The target was a DUF669 domain-containing protein from Limosilactobacillus. Its binding site combined strands bearing aromatic and basic side chains, the adjoining loops and the C-terminal tail.

Target sequence: MNNQQPLFVTNHNNTFGSQVPDEAGIYNVYVSPQSKAGNSKNGNPMASMDYIVLDGTQKGKHIFDRLVWSNNSQENHDLSIKRFNTPLIAAGYQDNEPVYSIPNFVQKMAKQKLAVETEWQKSDYNGNTYLVVTRYRMLQADGSQPNGQKRPQNNSNQANHGFNTANQANNKQPFNNNNGAPIDIDNDQLPF

Starting minibinder, 92 residues: SSYSGIPPEELQRRAREGVEGLEKLVEETPDDEELVKSILRQLIDFLRNVAAGNYTPQSKGYLQSMIFVFAKEVLPDKLFKKVLDILKAVFQ

A model of the two together, with the target as the first chain:
């Protein structure tokens, strides 16, 4: 009998974990098969999109986006059409391609390649930051371009946006409260 | 950092308990809530990687994105609170 030792045995507990980019930027991505249609908690049809970076220093990392369809007004219906049409056109679909449902949208996007532009966003839930998709673009011939903007770190008296002072003439009232605004103080201290 | 200071073996043990808690939530979720179940299973997969020792600063970013892009917007508020309580018990 052959008693040759294997180099290793497969073990689902011995894998690398999933990651997100550590910089904002424009990324060439592939639409993961993990992308899925469903409903928001409010009952609106939606797509949960999982984009995987194709190239560059952030290759293999995940970028998430959600696309929600709203029919509660003609304006929101028209915006929903644009919202779902934009990534399809960016992925290279020609005009007059029918889309029958949000599940059909996800099926049509599956395995497609495109670029996404990203920014850091602060959660209004507890102030944690996460990467969001802000624009859809055609696949970039010169590859993914991280822009050097790392996830913002939050300190006790975090300054806003290189921001204006309380002396700004059209100052909204939140600016006057920012020097004592406790909401920004411990956002990075969430356990996760 | 609020997660620093947990010994690796204790974190892995807590992550295994978190997997069990999330699995119960999947079982309690109606079968026709397919996206809800999918998100819970992705969180289970994440905690299984933590239980295997795969937890890095980049893993934290992935969890935050999963929570704020998907889970907060898809999961009903009561279920979302239960998920957050499980995650806090793992990483607190």
């Amino acid at each position: 009998m052959n008693n040759q030792q294997p180099l290793f045995v497969t073990n689902h507990n011995n894998t690398f974990g999933s990651q997100v980019p550590d910089e904002a930027g424009i990324y060439n991505v592939y639409v993961s098969p993990q992308s899925k249609a469903g409903n928001s908690k409010n009952g609106n049809p939606m797509a949960s999109m999982d984009y995987i970076v194709l190239d560059g220093t952030q290759k293999g990392k995940h970028i998430f986006d959600r696309l929600v369809w709203s029919n509660n007004s003609q304006e929101n219906h028209d915006l929903s059409i644009k919202r779902f049409n934009t990534p399809l056109i960016a992925a290279g679909y020609q005009d007059n391609e029918p889309v029958y449902s949000i599940p059909n949208f996800v099926q049509k996007m599956a395995k497609q390649k495109l670029a996404v532009e990203t920014e850091w966003q602060k959660s209004d839930y507890n102030g944690n930051t996460y990467l969001v998709v802000t624009r859809y673009r055609m696949l970039q011939a010169d590859g993914s371009q991280p822009n050097g903007q790392k996830r913002p770190q939050n300190n006790s008296n975090q300054a806003n946006h290189g921001f204006n002072t309380a002396n700004q003439a059209n100052n909204k009232q939140p600016f006057n409260n920012n020097n004592g605004a406790p909401i920004d103080i411990d956002n990075d201290q969430l356990p996760f | 950092s609020s997660y620093s200071g947990i010994p690796p073996e204790e974190l892995q043990r807590r992550a295994r308990e978190g997997v069990e808690g999330l699995e119960k939530l999947v079982e309690e979720t109606p079968d026709d809530e397919e996206l809800v179940k999918s998100i819970l299973r992705q969180l289970i997969d994440f905690l299984r990687n933590v239980a295997a020792g795969n937890y890095t600063p980049q893993s934290k970013g992935y969890l935050q994105s999963m929570i704020f892009v998907f889970a907060k917007e898809v999961l009903p508020d009561k279920l979302f609170k239960k998920v957050l309580d499980i995650l806090k018990a793992v990483f607190q």

All structures and outcomes described here were computed, and none was measured in an assay. Each mutant was made from, and compared with, the best design so far, called the template. Replacements always refer to the binder.

## Mutant 1

L35M/Q58E/K72E altered Leu35, which lay against target Lys36 and Gly38; Gln58, against target Gln19; and Lys72, against target Lys41 and Tyr125. Predicted affinity was greatly lowered. No reliable binding mode emerged, leaving the cause unresolved, although the two added acids may have contributed.

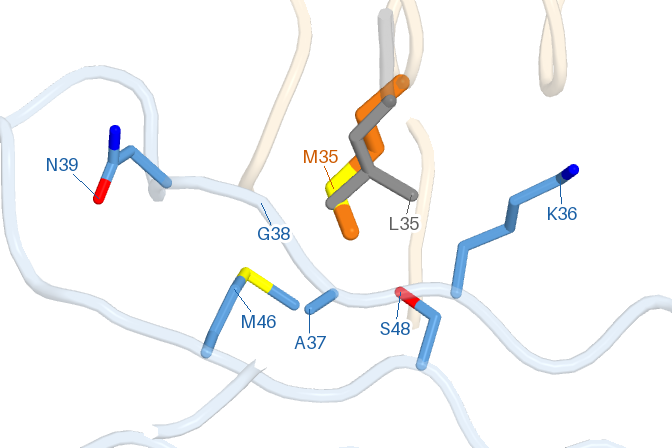
L35M beside target Lys36, Gly38 and Met46, with the old side chain gray, the new one orange and target residues blue. Only one of the repeated predictions is pictured each time, with dashes for its possible hydrogen bonds; the discussion ignores those that don't recur across predictions.

## Mutant 2

T56V/F91M changed a loop threonine that grazed target Gln19 and a helix 4 phenylalanine resting on target Pro191. In terms of predicted binding, this was a large step backward. The complex could not be modelled confidently; losing the aromatic ring against proline was one possible cause.

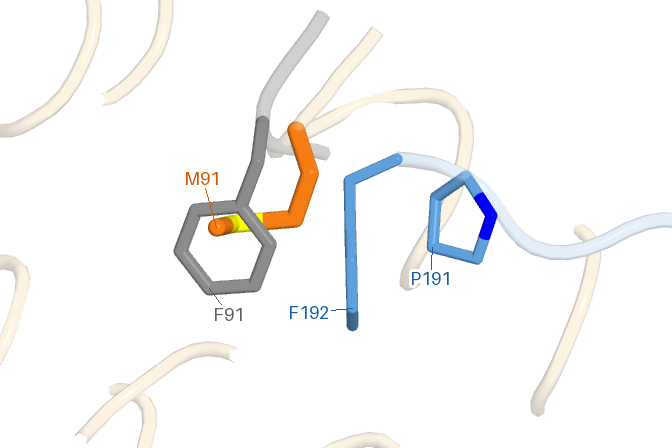
F91M near target Pro191 and Phe192.

## Mutant 3

S38V/L63E replaced Ser38, which met target Lys36, and Leu63, which met target Phe192. Computed binding deteriorated sharply. The binder's placement became uncertain, perhaps because a carboxylate was a poor partner for the nonpolar ring of target Phe192.

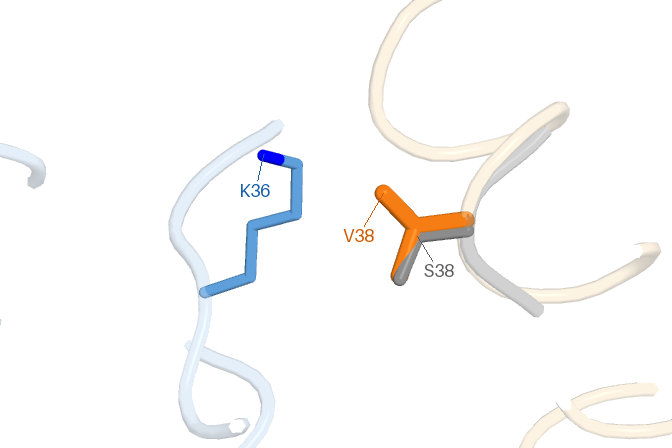
S38V beside target Lys36, overlaid on the template's pose.

## Mutant 4

E34R/Y55R put arginines in place of Glu34, which brushed target Lys36, and Tyr55, which had no stable target contact. The pair was expected to weaken the complex greatly. No dependable structure resulted, and the sparse original contacts did not explain so large a loss.

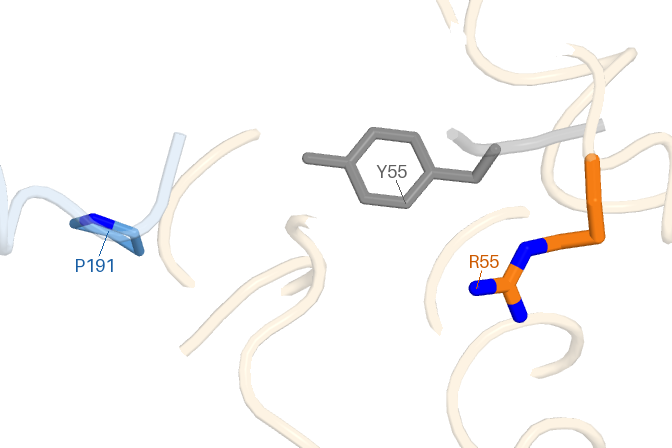
Y55R with target Pro191, overlaid on the template's pose.

## Mutant 5

G61A/S65Q/F68H modified helix 3. Gly61 had skimmed target Val20 and Arg151, Ser65 had touched target Phe64, and Phe68 had contacted target Arg66, Ser123, Tyr125 and Tyr130. Predicted binding moved upward, and this mutant became the template.

Ala61 packed against target Arg151. Gln65 reached target Val20, Phe64, Tyr130 and Leu131, hydrogen bonding to the backbone of the last. His68 retained only target Tyr130, and some packing elsewhere was lost. The longer reach of glutamine plausibly outweighed these losses, although no replacement was tested alone.

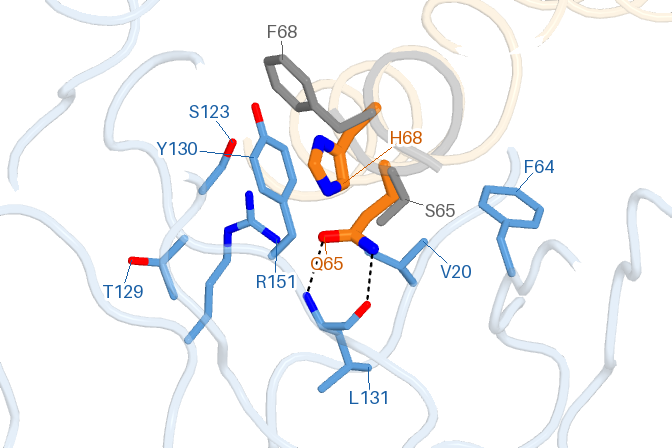
F68H and S65Q among target Val20, Phe64, Tyr130 and Leu131.

## Mutant 6

F70H/K72R changed Phe70, which lay on target Ser48 and Phe64, and Lys72, which lay on target Tyr125 and made a backbone hydrogen bond to target Lys41. Predicted affinity was raised, and both replacements were carried forward.

Both positions kept their contacts and added hydrogen bonds: His70 to target Ser48 and the Met49 backbone, and Arg72 to target Tyr125 and the Phe192 backbone. Binder His68 also gained packing and a hydrogen bond with target Tyr125. Together, the flat, polar imidazole and guanidinium groups probably satisfied more partners without sacrificing packing.

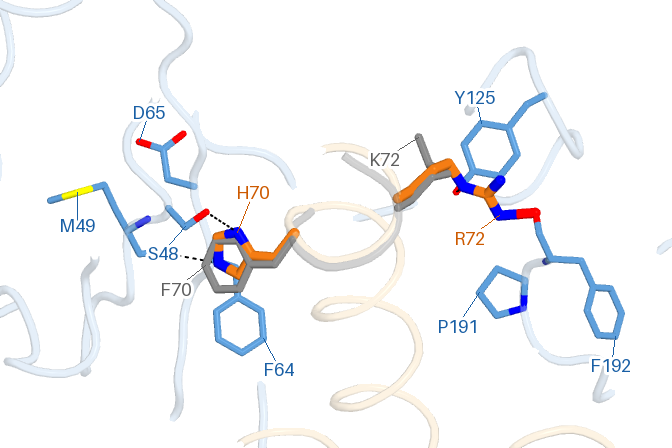
F70H and K72R with target Ser48, Met49, Phe64, Tyr125 and Phe192.

## Mutant 7

N54Q/Q58L/E73Q replaced Asn54, loosely adjoining target Asn13 and Thr15; Gln58, on target Gln19; and Glu73, salt-bridged to target Arg66. For modelled binding, this was a step backward. Leu58 and Gln73 preserved their packing, but the binder shifted and its His68 left target Tyr125. The neutral amide at position 73 could not form the salt bridge, a likely contributor.

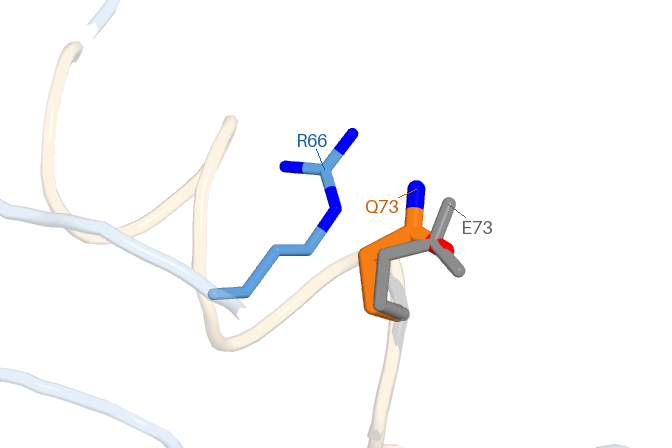
E73Q beside target Arg66.

## Mutant 8

Q58K/H70N altered the glutamine on target Gln19 and the histidine engaging target Ser48, Met49 and Phe64. Predicted binding deteriorated markedly. Asn70 kept only the hydrogen bond to target Ser48, Lys58 approached target Lys61, and the binder moved, separating its His68 from target Tyr125. Lost ring packing and repulsion between the lysines may both have mattered.

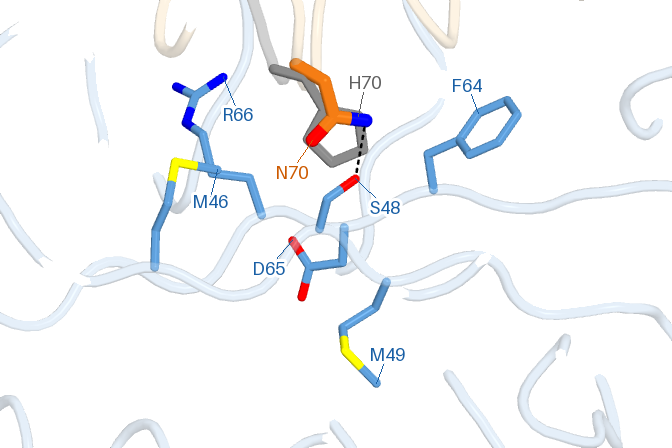
H70N near target Ser48, Met49 and Phe64.

## Mutant 9

A61S/L75M/D77T changed Ala61, on target Arg151, along with Leu75 and Asp77, which respectively grazed and formed a salt bridge with target Lys41. The set was expected to weaken the complex. Ser61 scarcely reached the target, Thr77 lost the salt bridge, and binder His68 and Arg72 lost their hydrogen bonds to target Tyr125. A new bond from binder Asn49 to target Thr15 apparently did not compensate.

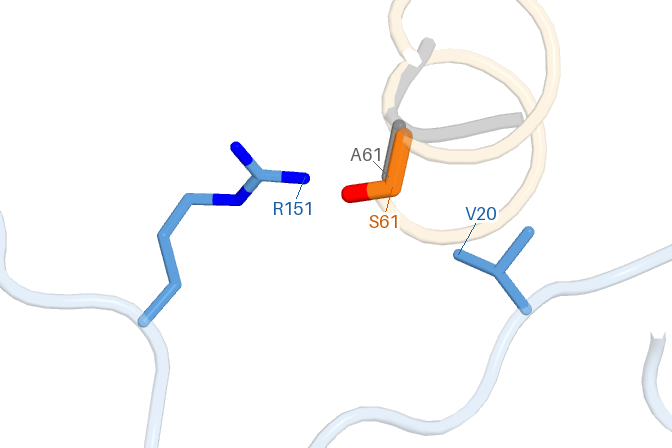
A61S near target Val20 and Arg151.

## Mutant 10

S4Q/G5A/Q64L affected two loop residues without lasting target contacts and Gln64, which in this template rested on target Pro191. Predicted binding showed no clear movement, and the template was retained. Although the binder shifted, Leu64 kept the proline contact and the loop residues stayed unengaged, suggesting that either side chain sufficed at position 64.

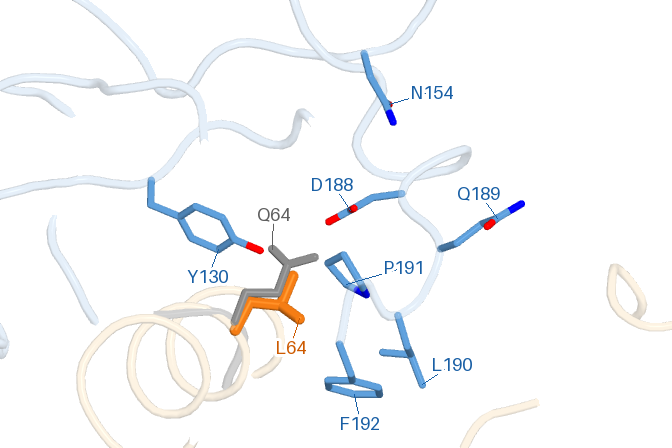
Q64L near target Tyr130, Asp188 and Pro191.

## Mutant 11

S4I/H68V/E73D replaced the unengaged Ser4; His68, which contacted target Arg66, Tyr125 and Tyr130; and Glu73, paired with target Arg66. Computed affinity was much lower. Asp73 maintained the salt bridge, whereas Val68 touched only target Tyr130 and binder Arg72 lost its hydrogen bond to target Tyr125. This suggested, without isolating it, that the short, nonpolar valine could not sustain the network around that tyrosine.

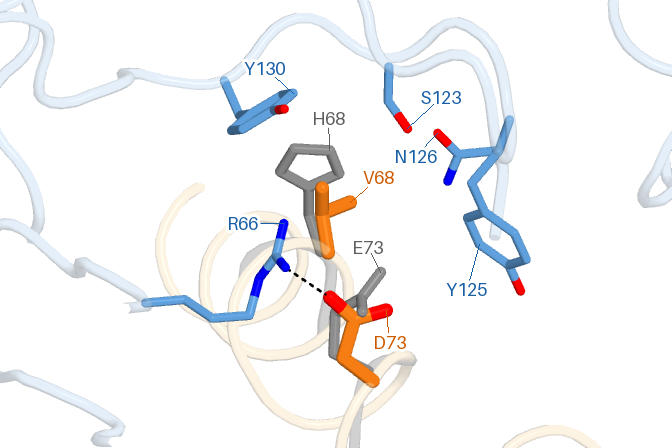
E73D and H68V with target Arg66, Tyr125 and Tyr130.

## Mutant 12

N54Y/Y62N/E73M changed the peripheral Asn54, the glutamate paired with target Arg66, and Tyr62, which spanned target Ser18, Gln19, Val20, His62 and Phe64. In predicted binding, this was a major setback. No convincing complex was obtained, plausibly because a broad aromatic contact and a charge pair were removed together.

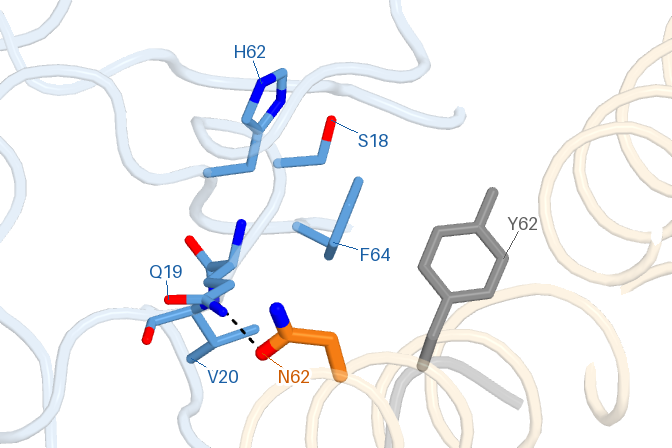
Y62N among target Ser18, Gln19, Val20, His62 and Phe64.

## Mutant 13

L75Q/L84F replaced Leu75, in marginal contact with target Lys41, and Leu84, which sat on target Phe192. Modelled binding deteriorated severely. Gln75 gained hydrogen bonds with the backbone of target Asn39 and Lys41, while Phe84 met target Ile185 and Leu190 instead. The bulkier ring may have displaced the binder, whose His68 lost its bonds to target Arg66 and Tyr125.

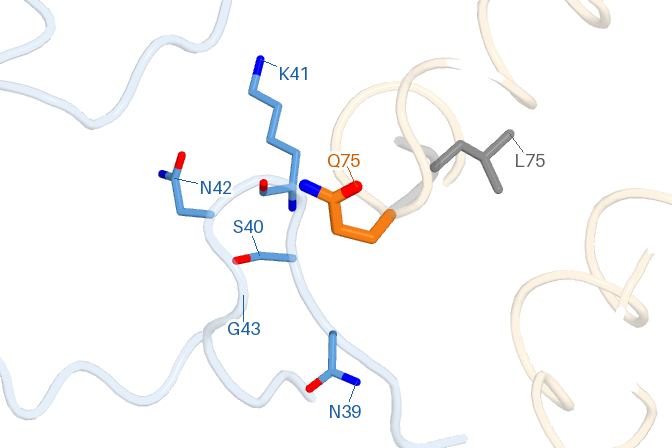
L75Q beside target Asn39, Ser40 and Lys41.

## Mutant 14

Q64K/Q65D/F80A altered Gln64, on target Pro191; Gln65, nestled among target Val20, Phe64, Tyr130 and Leu131; and Phe80, by then without a persistent target contact. The complex was expected to be far weaker. Its geometry was uncertain, but a short, charged aspartate probably suited that largely nonpolar patch poorly, and alanine may have loosened the binder's own packing.

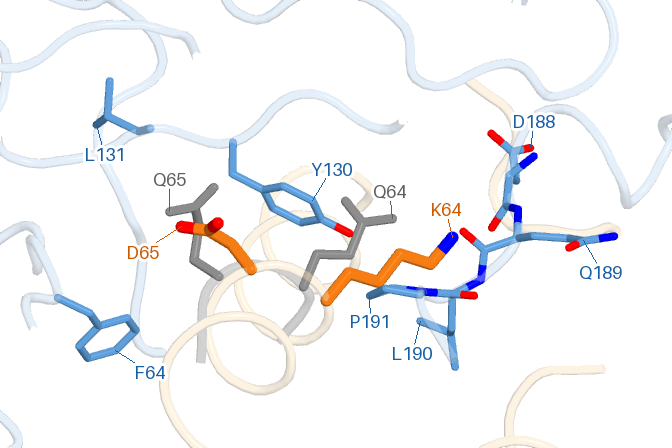
Q65D and Q64K near target Phe64, Tyr130, Leu131 and Pro191, overlaid on the template's pose.

## Mutant 15

L35V/V74F shortened Leu35, which lay along target Lys36, Ala37 and Gly38, and enlarged Val74, which touched target Met46. Predicted binding moved steeply downward. With no trustworthy structure, lost reach at one position and crowding at the other remained conjectures.

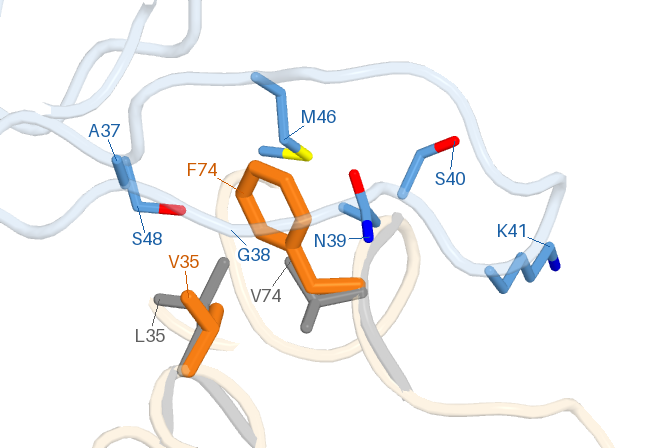
V74F and L35V near target Ala37, Gly38 and Met46, overlaid on the template's pose.

## Mutant 16

E34L/Y62T removed the glutamate near target Lys36 and the tyrosine covering target Ser18 to Val20, His62 and Phe64. Predicted affinity fell substantially. As in mutant 12, the binder could not be placed reliably, consistent with a need for a large ring at position 62.

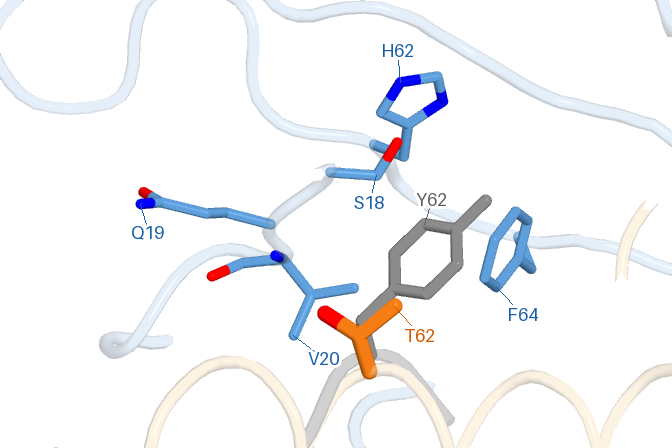
Y62T with target Gln19, Val20, His62 and Phe64, overlaid on the template's pose.

## Mutant 17

E34R/L35F changed neighbours in helix 2 that respectively brushed target Lys36 and lay along target Lys36 to Gly38. In terms of computed binding, this was a long step backward. No well-defined complex emerged. Arginine may have repelled the target lysine, or phenylalanine may have fitted the strand poorly.

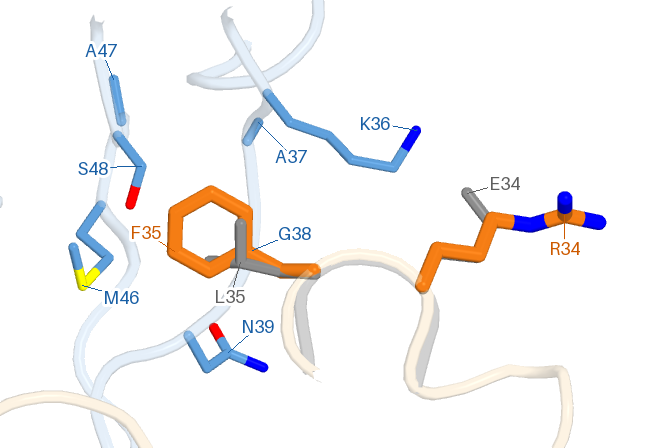
L35F and E34R near target Lys36, Ala37, Gly38 and Met46, overlaid on the template's pose.

## Final design and target preferences

The best design was mutant 6, carrying G61A/S65Q/F68H/F70H/K72R. It had a confidently modelled interface and was predicted to bind far better than the starting design.

Final sequence: SSYSGIPPEELQRRAREGVEGLEKLVEETPDDEELVKSILRQLIDFLRNVAAGNYTPQSKAYLQQMIHVHAREVLPDKLFKKVLDILKAVFQ

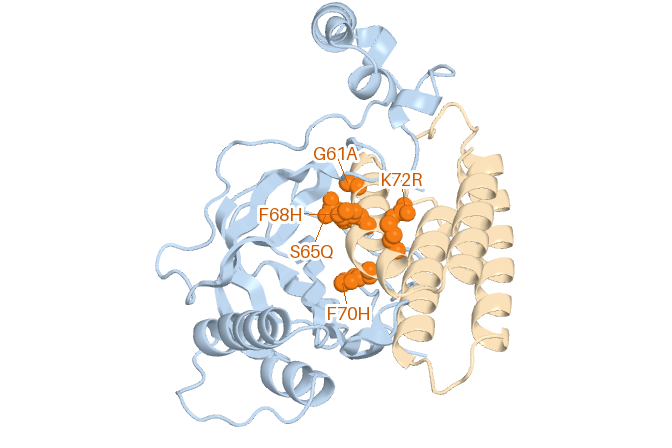
The final complex, with the target pale blue, the binder pale orange and side chains differing from the start as orange spheres.

Because replacements were always combined, preferences at single positions remained inferences. The predictions favored an interface carried by binder helix 3, with side chains that both packed and hydrogen bonded: Gln65 at target Leu131, His70 at target Ser48 and Met49, and His68 and Arg72 at target Tyr125. They also favored aromatic Tyr62 over target Val20 and Phe64, small nonpolar residues at binder positions 61 and 74, leucines at 35, 63 and 84, and acids at 73 and 77 facing target Arg66 and Lys41.

The predictions disfavored shrinking the rings at binder positions 62, 68 and 70, enlarging 74 or 84, and placing charges against nonpolar patches or like charges. Every mutant seen to lose the template's contact between binder His68 and target Tyr125 was predicted to bind less well, even when it gained hydrogen bonds elsewhere.